A nanobody against ribosomal protein uL18

The target is uL18, a protein of the large ribosomal subunit, from Actinomycetota; the sequence used may be a single domain of it. The site brings together a helix, a stretch of strand and the loops beside them.

Target sequence: MVMKTKNPRIKRKIRIRKKIYGTATKPRLAVFKSNKNIYVQAIDDLGQSTIATASTLSSELKNQNLTVEISKKVGEKLGEALNEIGVKEAVFDRGGYIYHGRVQAVAEGIREKGIKF

Starting nanobody: DVQLQESGGGLVQAGGSLRLSCAASGSLSRFFATGWWRQAPGKEREFVARISNGGTTVLADSVKGRFTISIDSAENTLALQMNRLKPEDTAVYYCFALNYGSYWGQGTQVTVSS

Every structure and outcome here reflects how a prediction model sees the interface, and none was measured in a lab.

At the start, the binder's F47, R50, F96 and L98 surround I85 on the target helix, while its W37 and W104 meet target E84. Binder F32 and Y100 lie against the target strand, and binder V58 rests on target loop residues A24 and T25. Edits are always in the binder, whose three variable loops are CDR1, CDR2 and CDR3. Each variant is compared with the reference, the best design up to that point.

The first variant changes A to V at position 33 in CDR1, where alanine only grazes target I85. It is predicted to bind more tightly and becomes the reference. Valine contacts both I51 and I85 of the target, so its two extra methyl groups probably fill a hydrophobic gap between strand and helix.

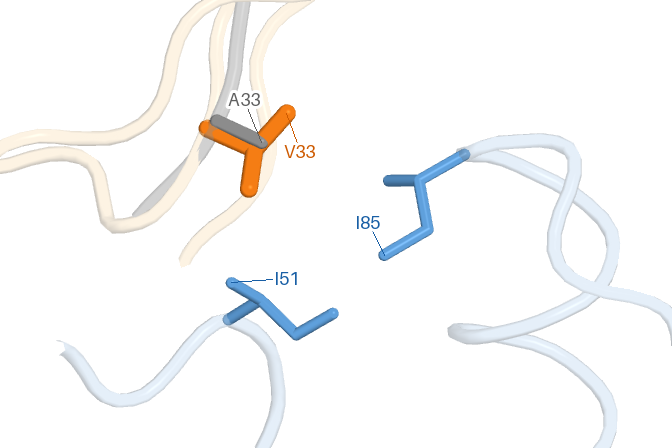
A to V at position 33, with the old side chain gray, the new one orange, and target I51 and I85 blue. In every panel, a dashed line is a polar contact in that particular model; some don't hold up in repeat predictions, and the text doesn't count them.

Next come G to T at position 54 and T to Y at position 56, both in CDR2. The glycine lightly touches target S49, and the threonine skims target A24, D44 and G47. The variant ranks lower. T54 lies against target S49 and hydrogen bonds to the backbone of target G47, while Y56 covers target L46 and G47. These added contacts do not explain the decline.

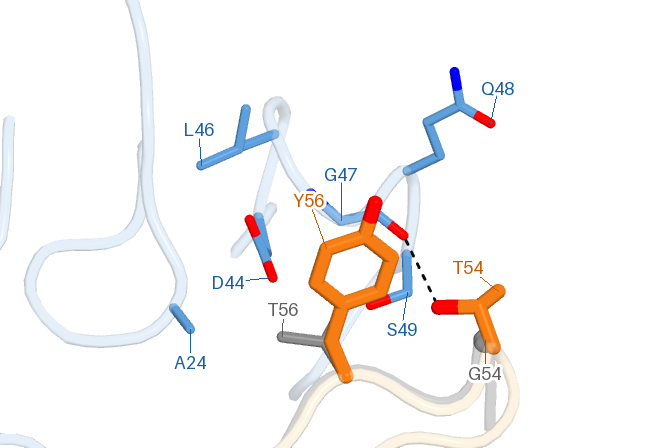
G to T at position 54 and T to Y at position 56, with target L46, G47 and S49.

Another CDR2 edit is R to K at position 50, where arginine hydrogen bonds to the backbone of target A24 and I85. The modelled interaction gets much weaker. Lysine keeps both bonds and rests on target I85, although binder V58 loses touch with target A24. That small shift hardly accounts for the drop, but keeping the charge is evidently not enough.

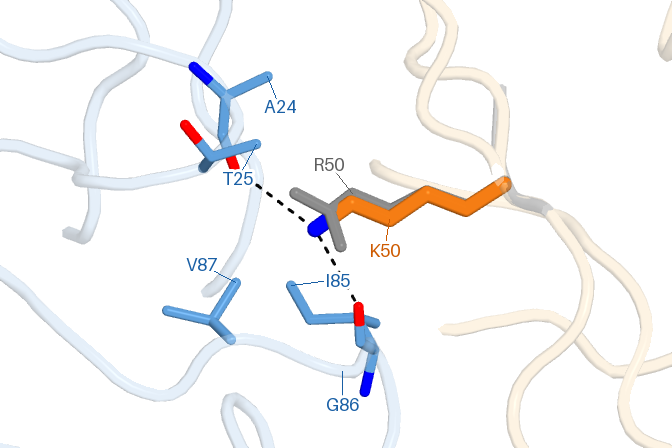
R to K at position 50, with target A24, I85 and G86.

One variant pairs F to I at position 32 in CDR1 with F to R at position 96 in CDR3. F32 covers target I51 and T53, and F96 meets target I85. It ranks far worse, and the model cannot place the binder reliably. Losing two rings and putting a charge beside an isoleucine could both hurt, though their effects cannot be separated.

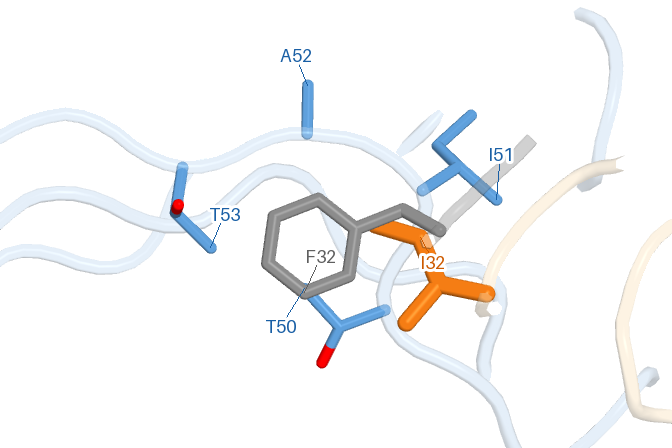
F to I at position 32, with target I51 and T53.

F to W at position 32 is tried with L to I at position 98. F32 sits on target I51 and T53, while L98 in CDR3 spans target A52, A81 and I85. The pair comes out behind in the prediction. W32 adds target A52, but I98 trades target A52 and A81 for E84. Isoleucine's earlier branching may spoil the bridge from helix to strand, although the tryptophan could also contribute.

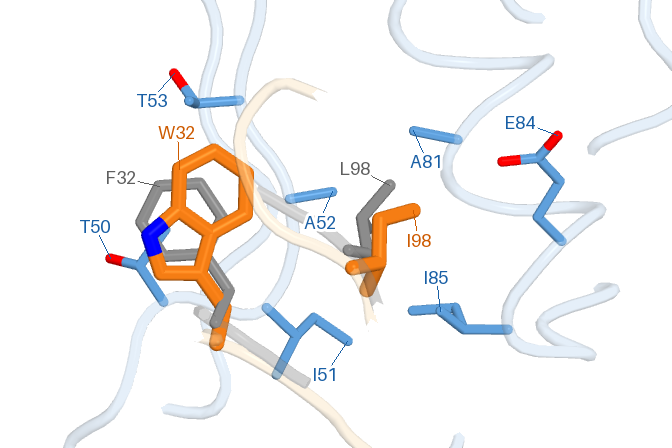
F to W at position 32 and L to I at position 98, with target I51, A52, A81 and I85.

The edit S to W at position 52 replaces a serine that just brushes target S49 and I51. Predicted binding is far weaker, with no dependable arrangement of the complex. The large indole probably finds no room beside the strand.

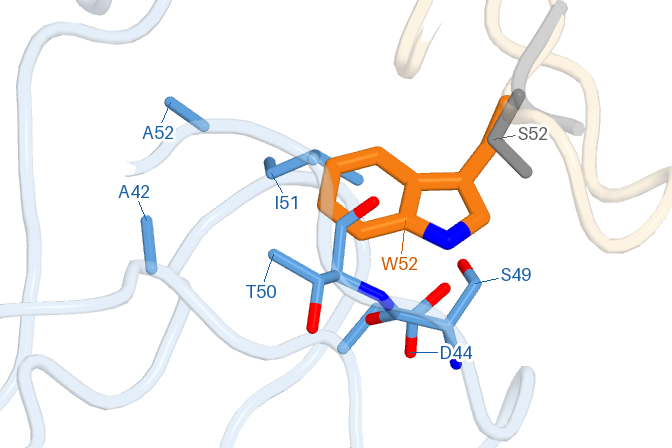
S to W at position 52, overlaid on the reference pose, with target D44, S49 and I51.

R to Y at position 50 comes with S to I at position 52, replacing the arginine bonded to target A24 and I85 and the serine near target S49 and I51. This variant ranks much lower, and its placement is uncertain. Lost hydrogen bonds and crowding at the strand are both plausible causes.

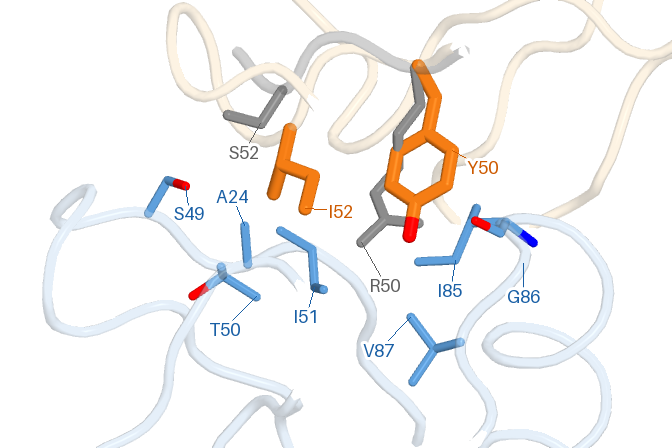
R to Y at position 50 and S to I at position 52, overlaid on the reference pose, with target A24, S49, I51 and I85.

F to D at position 32 exchanges the ring lying over target I51 and T53 for a short acid. The variant is predicted to bind much more weakly. Aspartate reaches only target I51, and a new contact between binder R50 and target I85 does not compensate. This surface seems to need a broad nonpolar cover, and a carboxylate is costly to draw out of water.

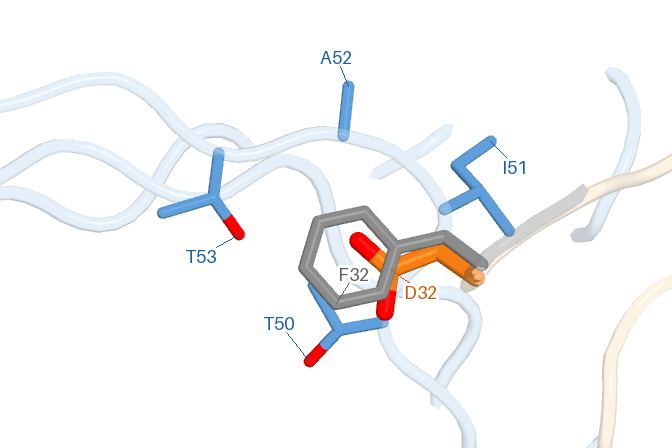
F to D at position 32, with target I51 and T53.

With R to W at position 50, the side chain bonded to the target backbone at A24 and I85 becomes aromatic. The result ranks worse. Tryptophan lies against target A24, I51 and I85 but keeps only the bond to I85. Binder T56 gains a hydrogen bond to target D44, while binder L98 leaves target I85. The extra packing may partly repay the loss of arginine.

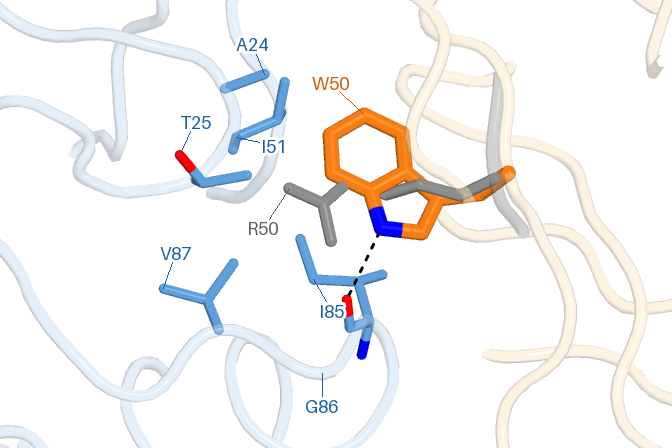
R to W at position 50, with target A24, I51 and I85.

Two acids enter through R to E at position 50 and G to D at position 54, where arginine bonds to target A24 and I85 and glycine grazes target S49. The variant falls far behind in the prediction, and no clear binding mode emerges. Glutamate cannot donate hydrogen bonds to backbone carbonyls, and the added negative charge may also repel target D44.

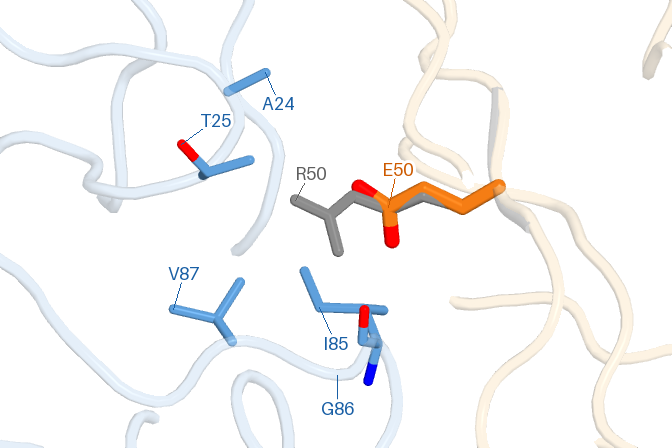
R to E at position 50, overlaid on the reference pose, with target A24, I85 and G86.

The next variant combines V to L at position 33 with F to Y at position 96. Both old residues contact target I85, and the valine also meets target I51. It ranks far lower, without a trustworthy docked structure. Each edit adds a little bulk around the same isoleucine, suggesting tight space there, but neither can be blamed alone.

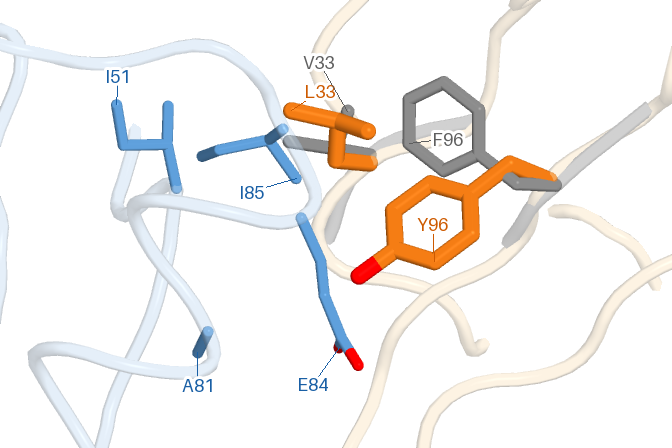
V to L at position 33 and F to Y at position 96, overlaid on the reference pose, with target I51 and I85.

V to K at position 33 alters only the residue between target I51 and I85. The modelled interaction gets far weaker, and the binder has no settled position. A long, charged side chain is probably a poor match for a small gap lined by isoleucines.

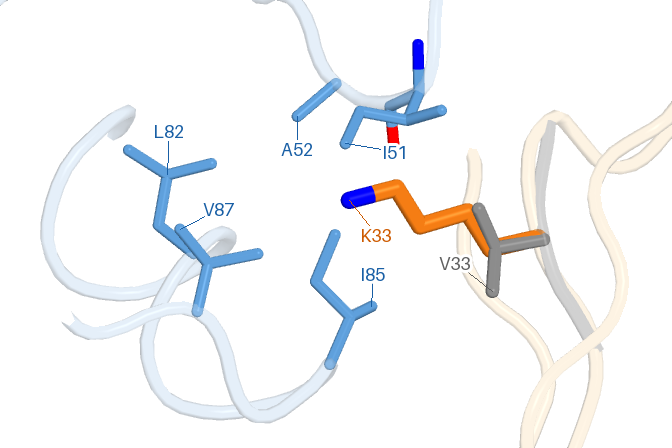
V to K at position 33, overlaid on the reference pose, with target I51 and I85.

In CDR3, L to P at position 98 replaces the leucine touching target A52, A81 and I85. This ranks much worse. Proline merely skims target E84, binder W37 no longer packs against that residue, and binder Y100 leaves target T53. Proline's short, rigid ring likely both empties the space and distorts the loop.

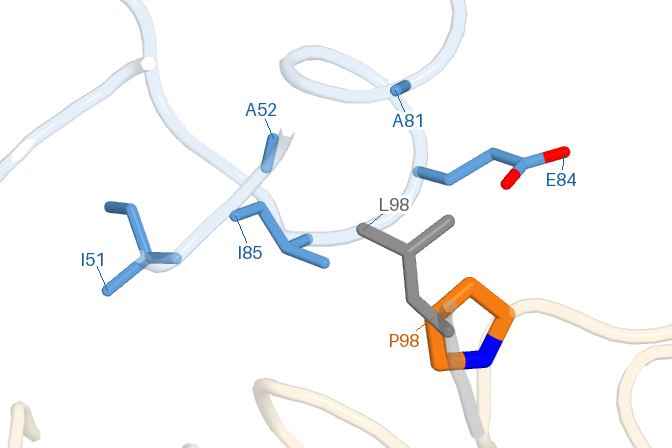
L to P at position 98, with target A52, A81, E84 and I85.

L to Y at position 98 is paired with S to T at position 102. The leucine contacts target A52, A81 and I85, and the serine hydrogen bonds to target E84. The variant comes out ahead in the prediction, so both edits join V33 in the reference. Y98 keeps leucine's contacts, adds target I51 and hydrogen bonds to the backbone of target T53. T102 retains the bond to target E84 and also presses against it, and binder R50 gains a backbone bond to target G86. Tyrosine plausibly ties helix to strand more fully, though the gain belongs to the pair.

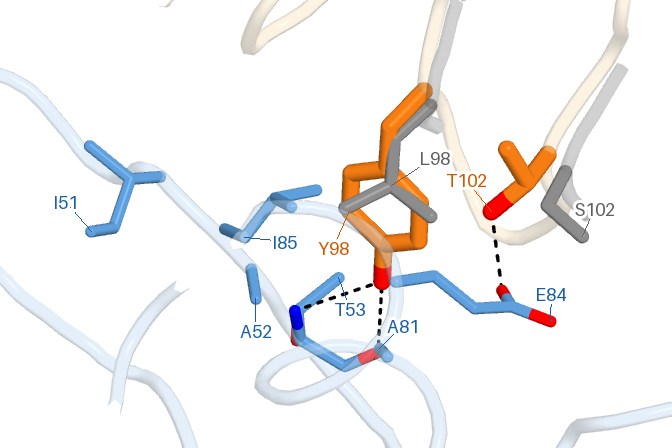
L to Y at position 98 and S to T at position 102, with target I51, T53, E84 and I85.

S to D at position 52 puts an acid where serine lightly meets target S49 and I51. The ranking is essentially unchanged, and the reference keeps serine. Aspartate contacts target I51 but sits near the like charge of target D44, so the two effects may cancel.

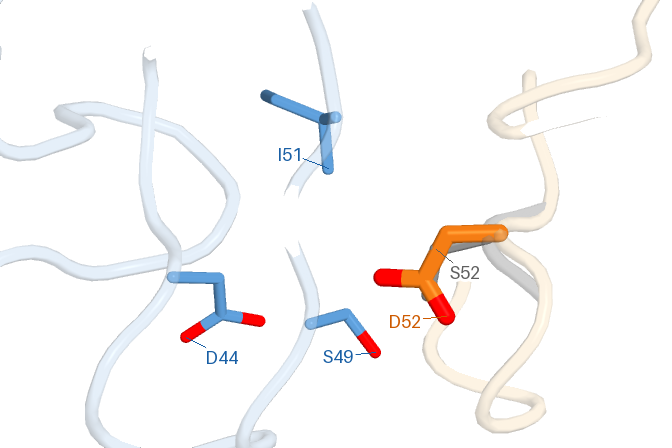
S to D at position 52, with target D44, S49 and I51.

R to Y at position 50 is now tried alone, replacing an arginine bonded to the target backbone at A24, I85 and G86. It is predicted to bind more weakly. Tyrosine keeps the bond to target A24 and leans on target I85. A single hydroxyl apparently cannot replace arginine's spread of donors.

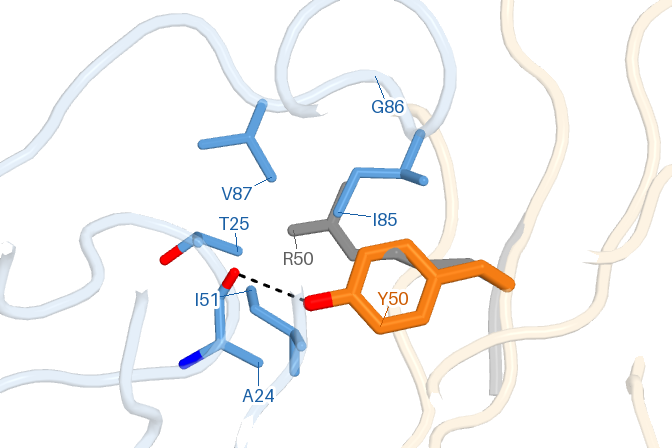
R to Y at position 50, with target A24, I85 and G86.

Y to F at position 98 comes with Y to N at position 100. Y98 touches target I51, A52, A81 and I85 and bonds to target T53, on which Y100 also rests. The variant ranks lower. F98 loses target I51 and the hydrogen bond, N100 scarcely reaches target T53, and binder T102 packs less against target E84. A looser hold on the strand is the likely cause, and either edit may contribute.

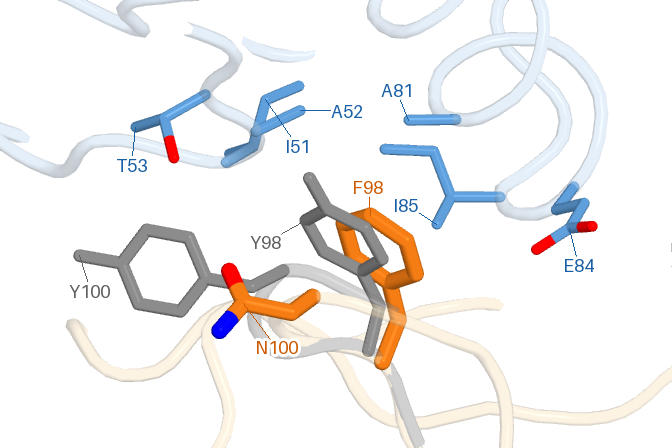
Y to F at position 98 and Y to N at position 100, with target I51, T53 and I85.

S to D at position 52 returns alongside G to R at position 101. The serine brushes target S49 and I51, while the glycine has no lasting contact. The prediction puts this about level with the reference, which is kept. D52 again approaches target D44, binder F32 loses a contact with target T50, and R101 finds no steady partner, probably because it faces solvent.

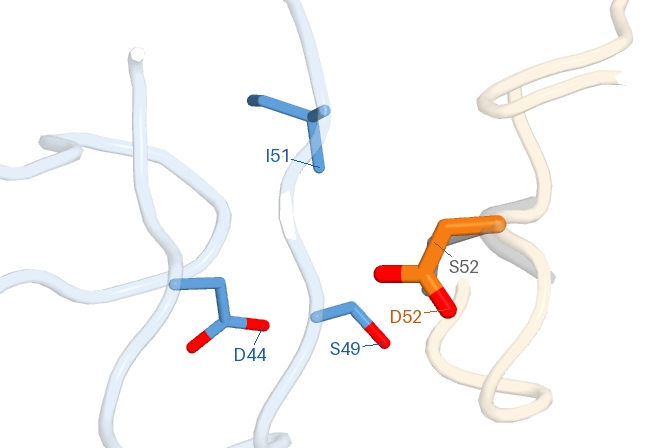
S to D at position 52, with target D44, S49 and I51.

V to W at position 33 is combined with Y to H at position 100. The valine sits between target I51 and I85, and the tyrosine on target T53. The modelled interaction becomes much weaker. Both new residues keep those contacts, and W33 even bonds to the backbone of target I51. However, binder F32 loses target T50, binder R50 its bond to target G86, and binder Y98 target I51. The indole may be wedging its neighbours away, although a role for histidine cannot be excluded.

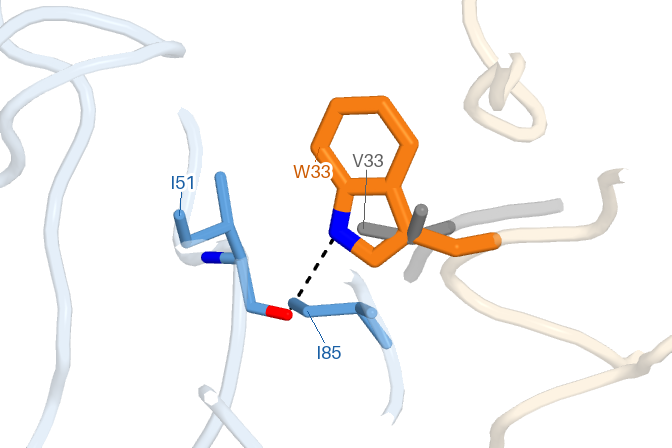
V to W at position 33, with target I51 and I85.

The best design overall carries A to V at position 33, L to Y at position 98 and S to T at position 102. It ranks higher than the start, and its interface is predicted with confidence.

Final sequence: DVQLQESGGGLVQAGGSLRLSCAASGSLSRFFVTGWWRQAPGKEREFVARISNGGTTVLADSVKGRFTISIDSAENTLALQMNRLKPEDTAVYYCFAYNYGTYWGQGTQVTVSS

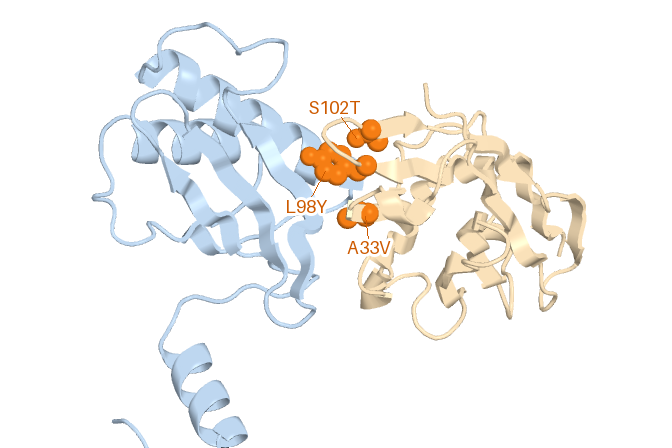
The final complex, with the target pale blue, the binder pale orange and side chains that differ from the start as orange spheres.

The predictions favor a binder that encloses target I51 and I85 in well-fitted nonpolar side chains and hydrogen bonds to the nearby backbone. On the binder, that means phenylalanine at 32, a compact valine at 33 and arginine at 50, which no tested substitute matches. Tyrosine at 98, bridging helix and strand, is favored together with threonine at 102 against target E84. Binder W37, F47, V58, F96 and Y100 complete the surface, though none is tested alone.

The predictions argue against charge at binder positions 32 and 33, proline at 98 and a bulky ring at 52, where aspartate is tolerated. Every variant with something larger than valine at 33, or a replacement for F96, also ranks far lower, although most carry a second edit. Extra contacts alone do not ensure a better prediction, especially when they come at the expense of those around the target's two isoleucines.